The target is an arginase family protein from Candidatus Pacearchaeota.

Target sequence: MSIIFQQEGNFVVKELEKVRDLSSVSLRSDLEKEYLGDEKVFFIGDNDTDFLELYKKKFDKSFVIVFDSGALSVKRFVKAGYSRDSILAFGLRNLTLDDRQFLDSNKIKYHEIKNVEDIEFACDGLMEFINKQGSSAIISFNLSVVDPSFAPSLIESVPGGLSSRELIYFSKRLSLLKNVKAVILKGIDYEHDKTNKLITSKLGAMVIWEFLR

Starting binder sequence: MDEEKWDDLMNFFYRRARREHGKRYPGRRLSDEEYEEEVKELIRENRHVFKNYGFSDEDVEEVLR

Here is the predicted structure of the unmutated complex.
């Protein structure tokens, strides 16, 4: 059984319900501090501070993959106390000098999109990073990692991102690992998406779908 | 046996073996037999990867046989 914590106003779960029977999935709007089972958990929303703290208490040793265009998600994990050498950020582009200084001074491992030659080998690297004995993994998807031409309703739109197919490829492969215990989905501009046929929320639903299989 | 997971796992090890060999010995090509042994060595060193895919120790031993 899986659990989805969803923040108010999102359309991702609604779009997921159109293509998947969720009767075996617990849909919740509030974080439950007592929930300590082994189920895979999902957080859909941009205000993830309490979720990161809850997850950190549950899992003694965690590795983190961050899909993002900038340093925001990494900063959230660092502030929540996740080990800096257990964080790997992927898909970064157009970093500010301050963001780059933050990543470098904290010795965060990161891959800028311009340095990625082969998506398959890039995915192998992400999987190797979290394929650790006796640990859990959490994957944070800020959809700003995707190019606006494929995900037009983003809080932050940055040219030169992933295609939607590339993101789904990463999701499909990462979902094969049992130690992936949590998935965060964020970065969608839901007000804009309402006027854009929910295409960005549909992409978010496709990502979540891979981890619910 | 979950064939999707198995295929991904084995292909992951084959790709990793090729990449790591290329880093250690640039320009040297492996025979099929050398390649299989490189893969087996990586599997021996990374048995926990099978567990993370949901496979057993018996599955590992079968590959190494």

All structures and effects on binding described here were predicted by computation, not measured.

The first mutant combined two replacements in the binder's first helix, K5E and R15K. K5 had rested against target L176. R15 had lain against target E120 and F121 and formed salt bridges with E120 and D124, despite the nearby positive charge of target R173. The pair was strongly disfavored by the calculation, which no longer placed the binder with any confidence. Lysine keeps the charge of arginine but lacks the broad guanidinium group that can span two carboxylates. That may have mattered, although K5E could also have been responsible.

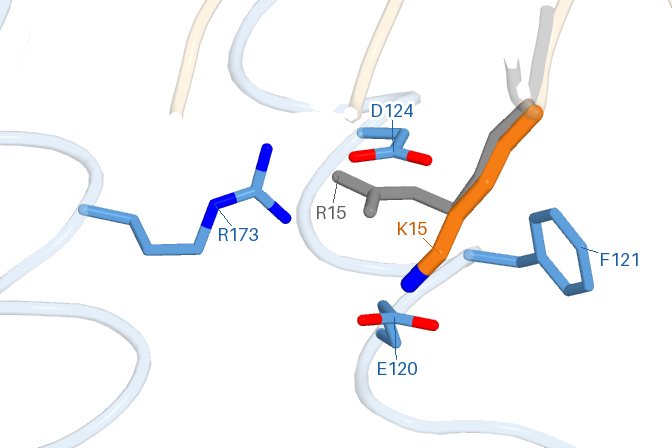
R15K overlaid on the parent's pose near target E120, F121, D124 and R173, with the old side chain in gray, the new one in orange and target residues in blue. Throughout, dashed lines are the polar contacts of just the one model drawn; the text counts only contacts that most of the models share.

Next came F12K with N52P. F12, in helix 1, had leaned on target D124 and E128. N52, in helix 3, had hydrogen-bonded to target N131, touched N179 and made a backbone-to-backbone hydrogen bond with K178. This mutant was predicted to impair binding severely, and no reliable binding mode emerged. Proline has neither a backbone NH nor a polar side chain, and it tends to distort helices, so it was a plausible cause. The simultaneous loss of the aromatic ring at position 12 left the blame uncertain.

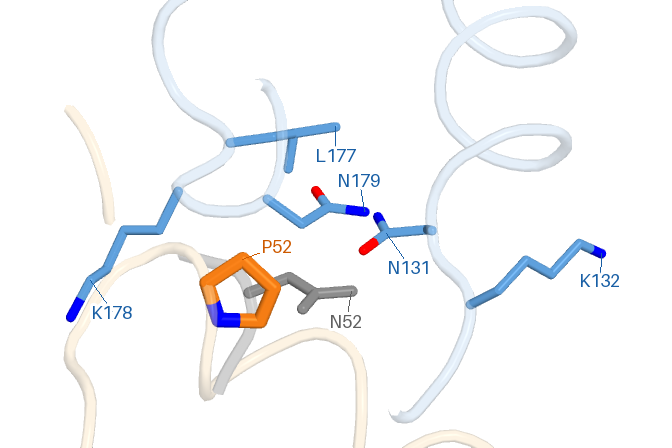
N52P overlaid on the parent's pose, with target N131, K132, L177, K178 and N179.

R15T was a single replacement of the arginine that bridged target E120 and D124. The calculation disfavored it heavily and could not settle on a bound position. Threonine is short, uncharged and a poor helix former, and probably could neither reach the two acids nor cover F121. A change at position 15 alone was thus enough to undo the modelled complex.

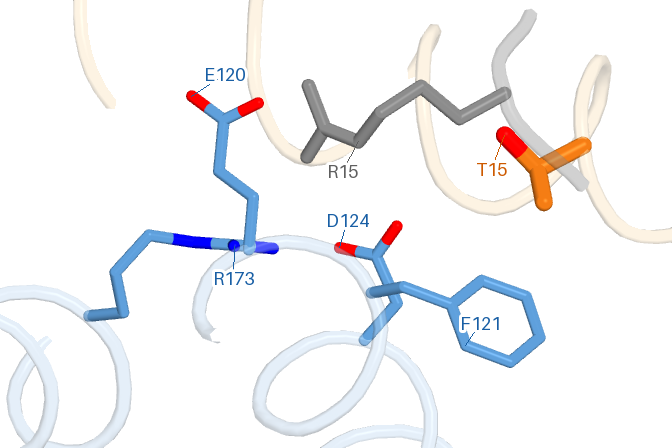
R15T with target E120, F121, D124 and R173.

Another mutant introduced two glutamates, G22E and K51E. G22, in helix 1, had no consistent contact with the target, while K51, in helix 3, only grazed target K178. This pair was favored by the calculation and became the parent sequence. E22 stayed clear of the target, and E51 still only brushed K178. Glutamate may have stabilized helix 1 better than the flexible glycine, or the charge reversal at 51 may have eased repulsion from the target lysine. The two contributions could not be separated.

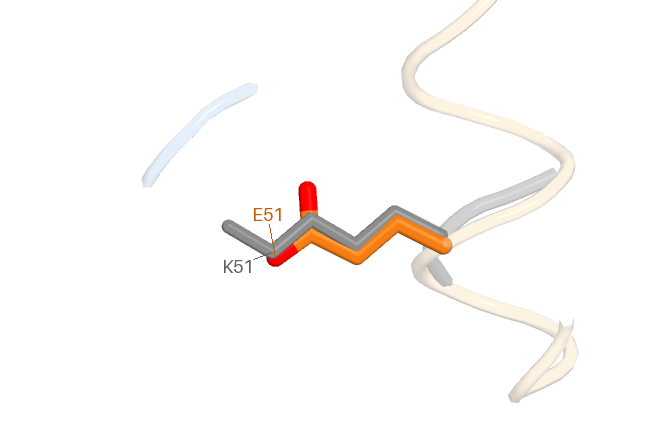
K51E, with no target residue near enough to be drawn.

Y53V changed a helix 3 tyrosine that had nestled against target L176 and L177. Predicted binding was greatly impaired, and the binder was left without a dependable placement. Valine is hydrophobic too, but it is much smaller and its branched shape sits less comfortably in a helix. The two leucines seemed to need a side chain with more reach and surface.

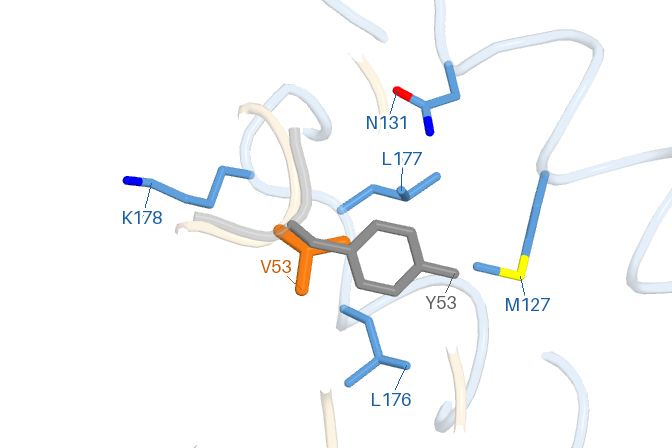
Y53V with target M127, N131, L176, L177 and K178.

R15Q was then paired with S56T. R15 still held its salt bridges to target E120 and D124, whereas S56 sat in a binder loop without lasting target contact. The mutant was strongly disfavored by the calculation, and no trustworthy complex was obtained. Glutamine can donate hydrogen bonds but has no charge to offer the acids. S56T may have contributed, but lysine, threonine and glutamine at position 15 had now all accompanied the same result, suggesting a need for arginine's particular combination of length, charge and shape.

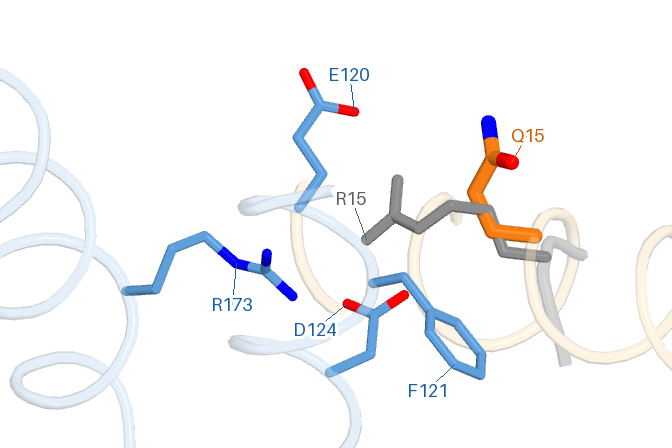
R15Q with target E120, F121, D124 and R173.

One turn further along helix 1, R19K replaced an arginine that touched target F121 and formed a salt bridge with E128. It was predicted to improve binding and was carried forward. K19 kept the contact with F121 but gave up the salt bridge, while binder R16 regained the pairing with E128 that it had in the starting design. The backbone of binder V49 also gained a hydrogen bond to target N131. In exchange, binder H48 lost its contacts with target N131 and K132, and binder E4 lost a salt bridge to target K172. With so many shifts, no single contact explained the gain, although lysine may have let the helices settle a little differently.

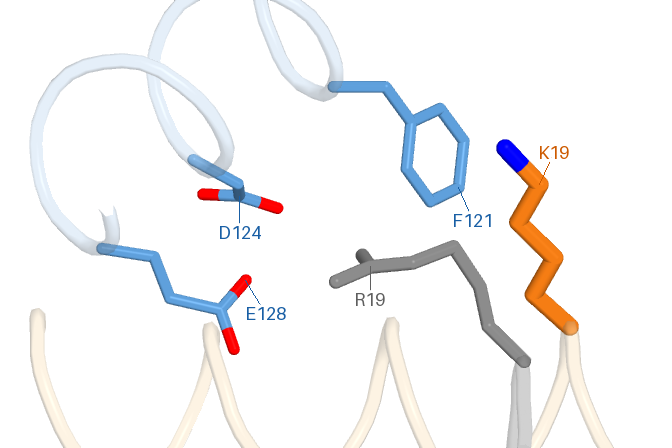
R19K with target F121, D124 and E128.

F12Y added a hydroxyl group to the ring at position 12, which in this parent rested on target D124. The calculation favored the replacement, and it joined the parent sequence. Y12 lay across both D124 and E128 and formed a hydrogen bond with E128. Meanwhile, binder R16 lost its salt bridge to E128, and binder N52 lost some packing against target N131. Tyrosine probably suited this acidic surface because it preserved the flat ring while adding a donor for a carboxylate.

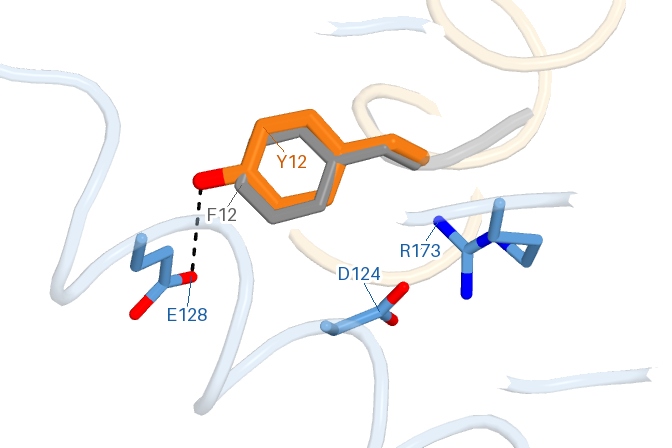
F12Y with target D124, E128 and R173.

E41K reversed a charge in helix 2, at a residue with no regular partner on the target. Predicted binding was essentially unchanged, and the parent sequence was kept. K41 found no partner either, so the sign of the charge appeared to matter little at this position.

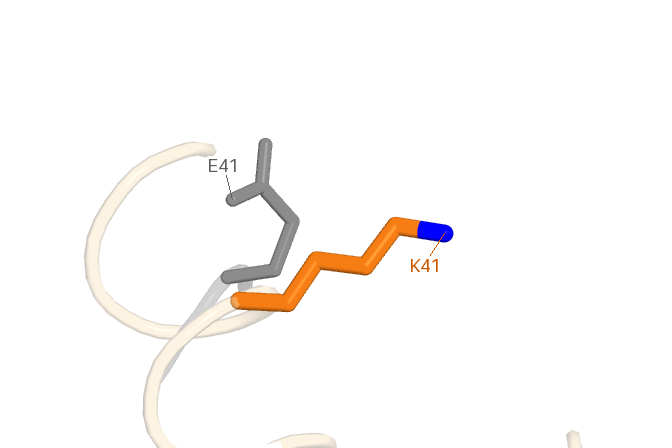
E41K, with no target residue within drawing range.

With Y12K, a lysine took the place of the tyrosine that covered target D124 and E128 and hydrogen-bonded to the latter. This was predicted to impair binding. K12 touched D124 but lost both interactions with E128, and a new contact between binder Y53 and target M127 did not compensate. A positive charge might seem ideal beside two acids, yet no salt bridge formed, and the flexible chain probably covered the surface less well than a ring. The complex did persist, which cast more suspicion on proline in the earlier F12K and N52P mutant, although the parent sequences differed.

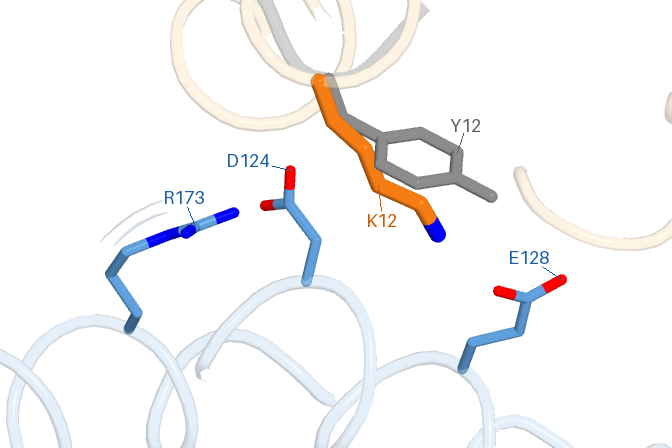
Y12K with target D124, E128 and R173.

Y12D put an aspartate at the same position, again removing the ring and its hydrogen bond to target E128. It was sharply disfavored by the calculation, which found no convincing way to seat the binder. Aspartate likely added repulsion from D124 and E128 to the loss of packing. At this position the predictions therefore preferred tyrosine to phenylalanine, with lysine also behind tyrosine and aspartate far behind.

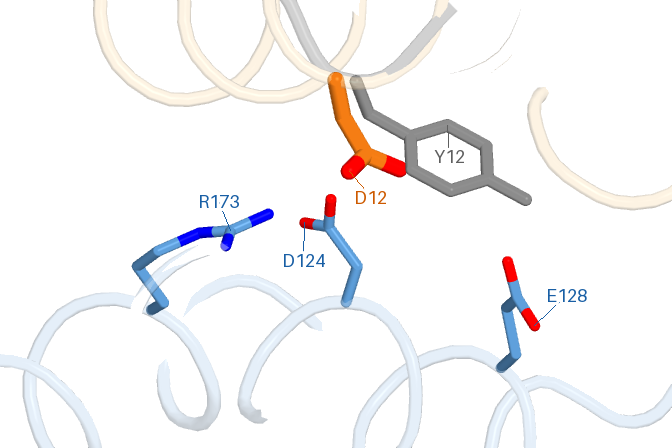
Y12D overlaid on the parent's pose, with target D124, E128 and R173.

In helix 3, H48F replaced a histidine that lay against target Q133. The mutant was predicted to impair binding substantially. F48 still touched Q133, and binder N52 recovered its packing against target N131, but a hydrogen bond that binder E51 made to Q133 in the parent disappeared. A purely nonpolar ring may have been a poor match for this polar target loop, although the modest changes in contacts did not fully account for so large an effect.

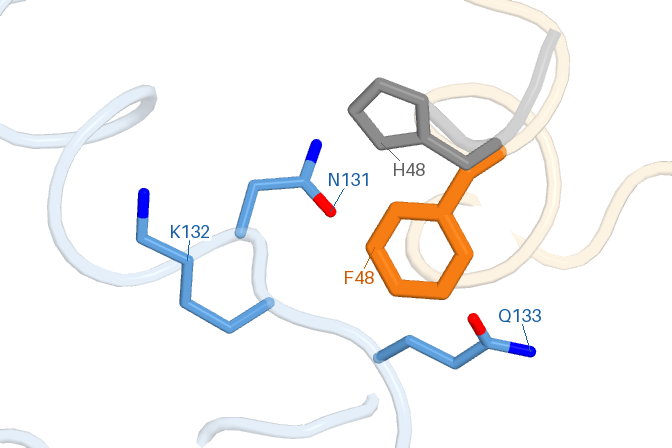
H48F with target N131, K132 and Q133.

S56T returned, this time together with V60M in helix 4. Neither original residue had a stable contact with the target. The calculation strongly disfavored the combination. T56 and M60 also stayed off the target, but the contacts of helix 3 were rearranged. Binder H48 regained a hydrogen bond to the backbone of target N131 and a contact with K132. Binder V49 traded its hydrogen bond to N131 for simple packing, and binder E51 lost its hydrogen bond to Q133. One or both replacements may have altered the binder's internal packing and so shifted helix 3.

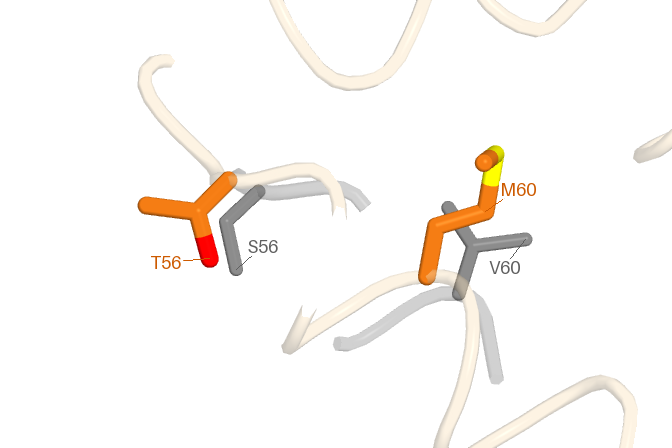
S56T and V60M, with no target residue close enough to show.

R29E and V63A changed a loop residue and a helix 4 residue of the binder, neither of which engaged the target consistently. The calculation was largely indifferent, so the parent sequence stayed as it was. E29 and A63 made no lasting target contacts either. Both positions seemed tolerant, although opposing effects could have cancelled.

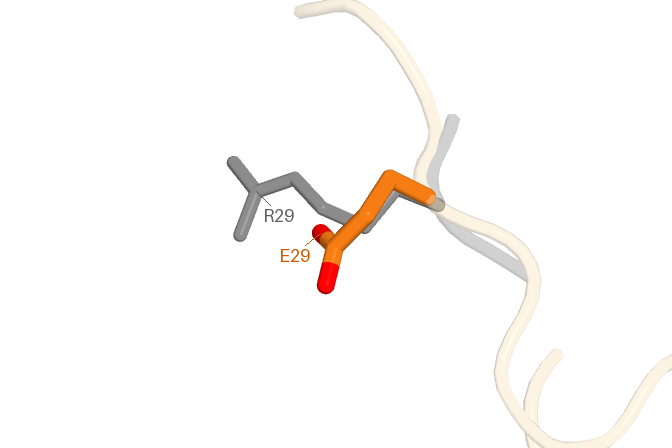
R29E, with no target residue near enough to appear.

H48R exchanged the histidine beside target Q133 for a long, positively charged side chain. It was predicted to impair binding, though less than phenylalanine had. R48 made only glancing contact with Q133, while binder N52 again picked up packing against target N131. Arginine kept the position polar but perhaps fitted the loop less snugly. Taken together, the two replacements suggested that histidine's value lay in being both compact and polar.

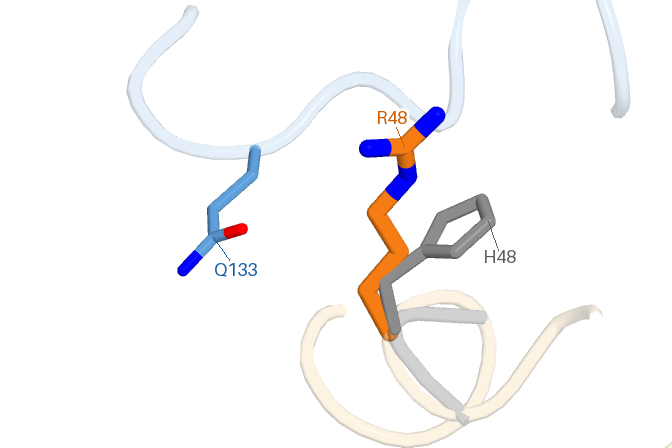
H48R with target Q133.

D7N removed a negative charge from helix 1, at a residue that had no persistent target contact. Predicted binding stayed about the same, and the replacement was not adopted. N7 likewise left the target alone, even though the neighboring binder residue D8 formed a salt bridge with target R173. Adjacent residues in a helix point in different directions, which probably explained why this aspartate was dispensable.

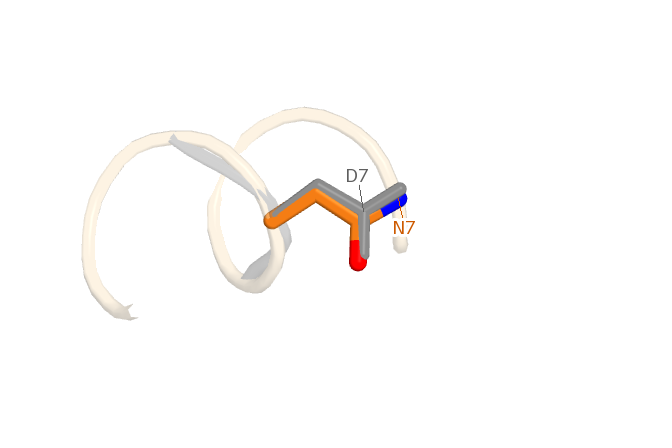
D7N, with no target residue close enough to be drawn.

The best design overall carried F12Y, R19K, G22E and K51E. It was strongly favored over the starting binder by the calculation, and its interface was modelled with confidence.

Final binder sequence: MDEEKWDDLMNYFYRRARKEHEKRYPGRRLSDEEYEEEVKELIRENRHVFENYGFSDEDVEEVLR

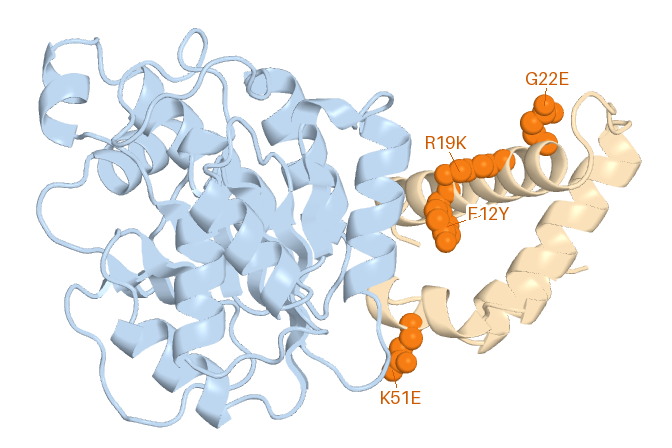
The whole final complex, with the target in pale blue, the binder in pale orange and the side chains that differ from the start as orange spheres.

For this target, the predictions favored a binder that presented two helices. On helix 1, they called for arginine at 15 to bridge target E120 and D124, tyrosine at 12 to cover D124 and hydrogen-bond to E128, and lysine rather than arginine at 19 beside F121. Nearer the start of that helix, binder E4 and D8 paired with target R213 and R173, respectively, and joined K5 around target L176, although none of the three was tested alone.

On helix 3, the predictions favored a large aromatic residue at 53 against target L176 and L177, and a compact polar histidine at 48 against Q133. Hydrogen bonds completed the modelled interface: binder N52 reached target N131 and the backbones of K132 and K178, the V49 backbone reached N131, and E51 reached Q133. The changes to avoid, by these predictions, were replacing R15, shrinking Y53, putting a charge at 12 (especially a negative one), using phenylalanine or arginine at 48, and probably placing proline at 52. Positions 7, 29, 41 and 63 appeared forgiving, but S56T with V60M showed that residues away from the target could still impair predicted binding.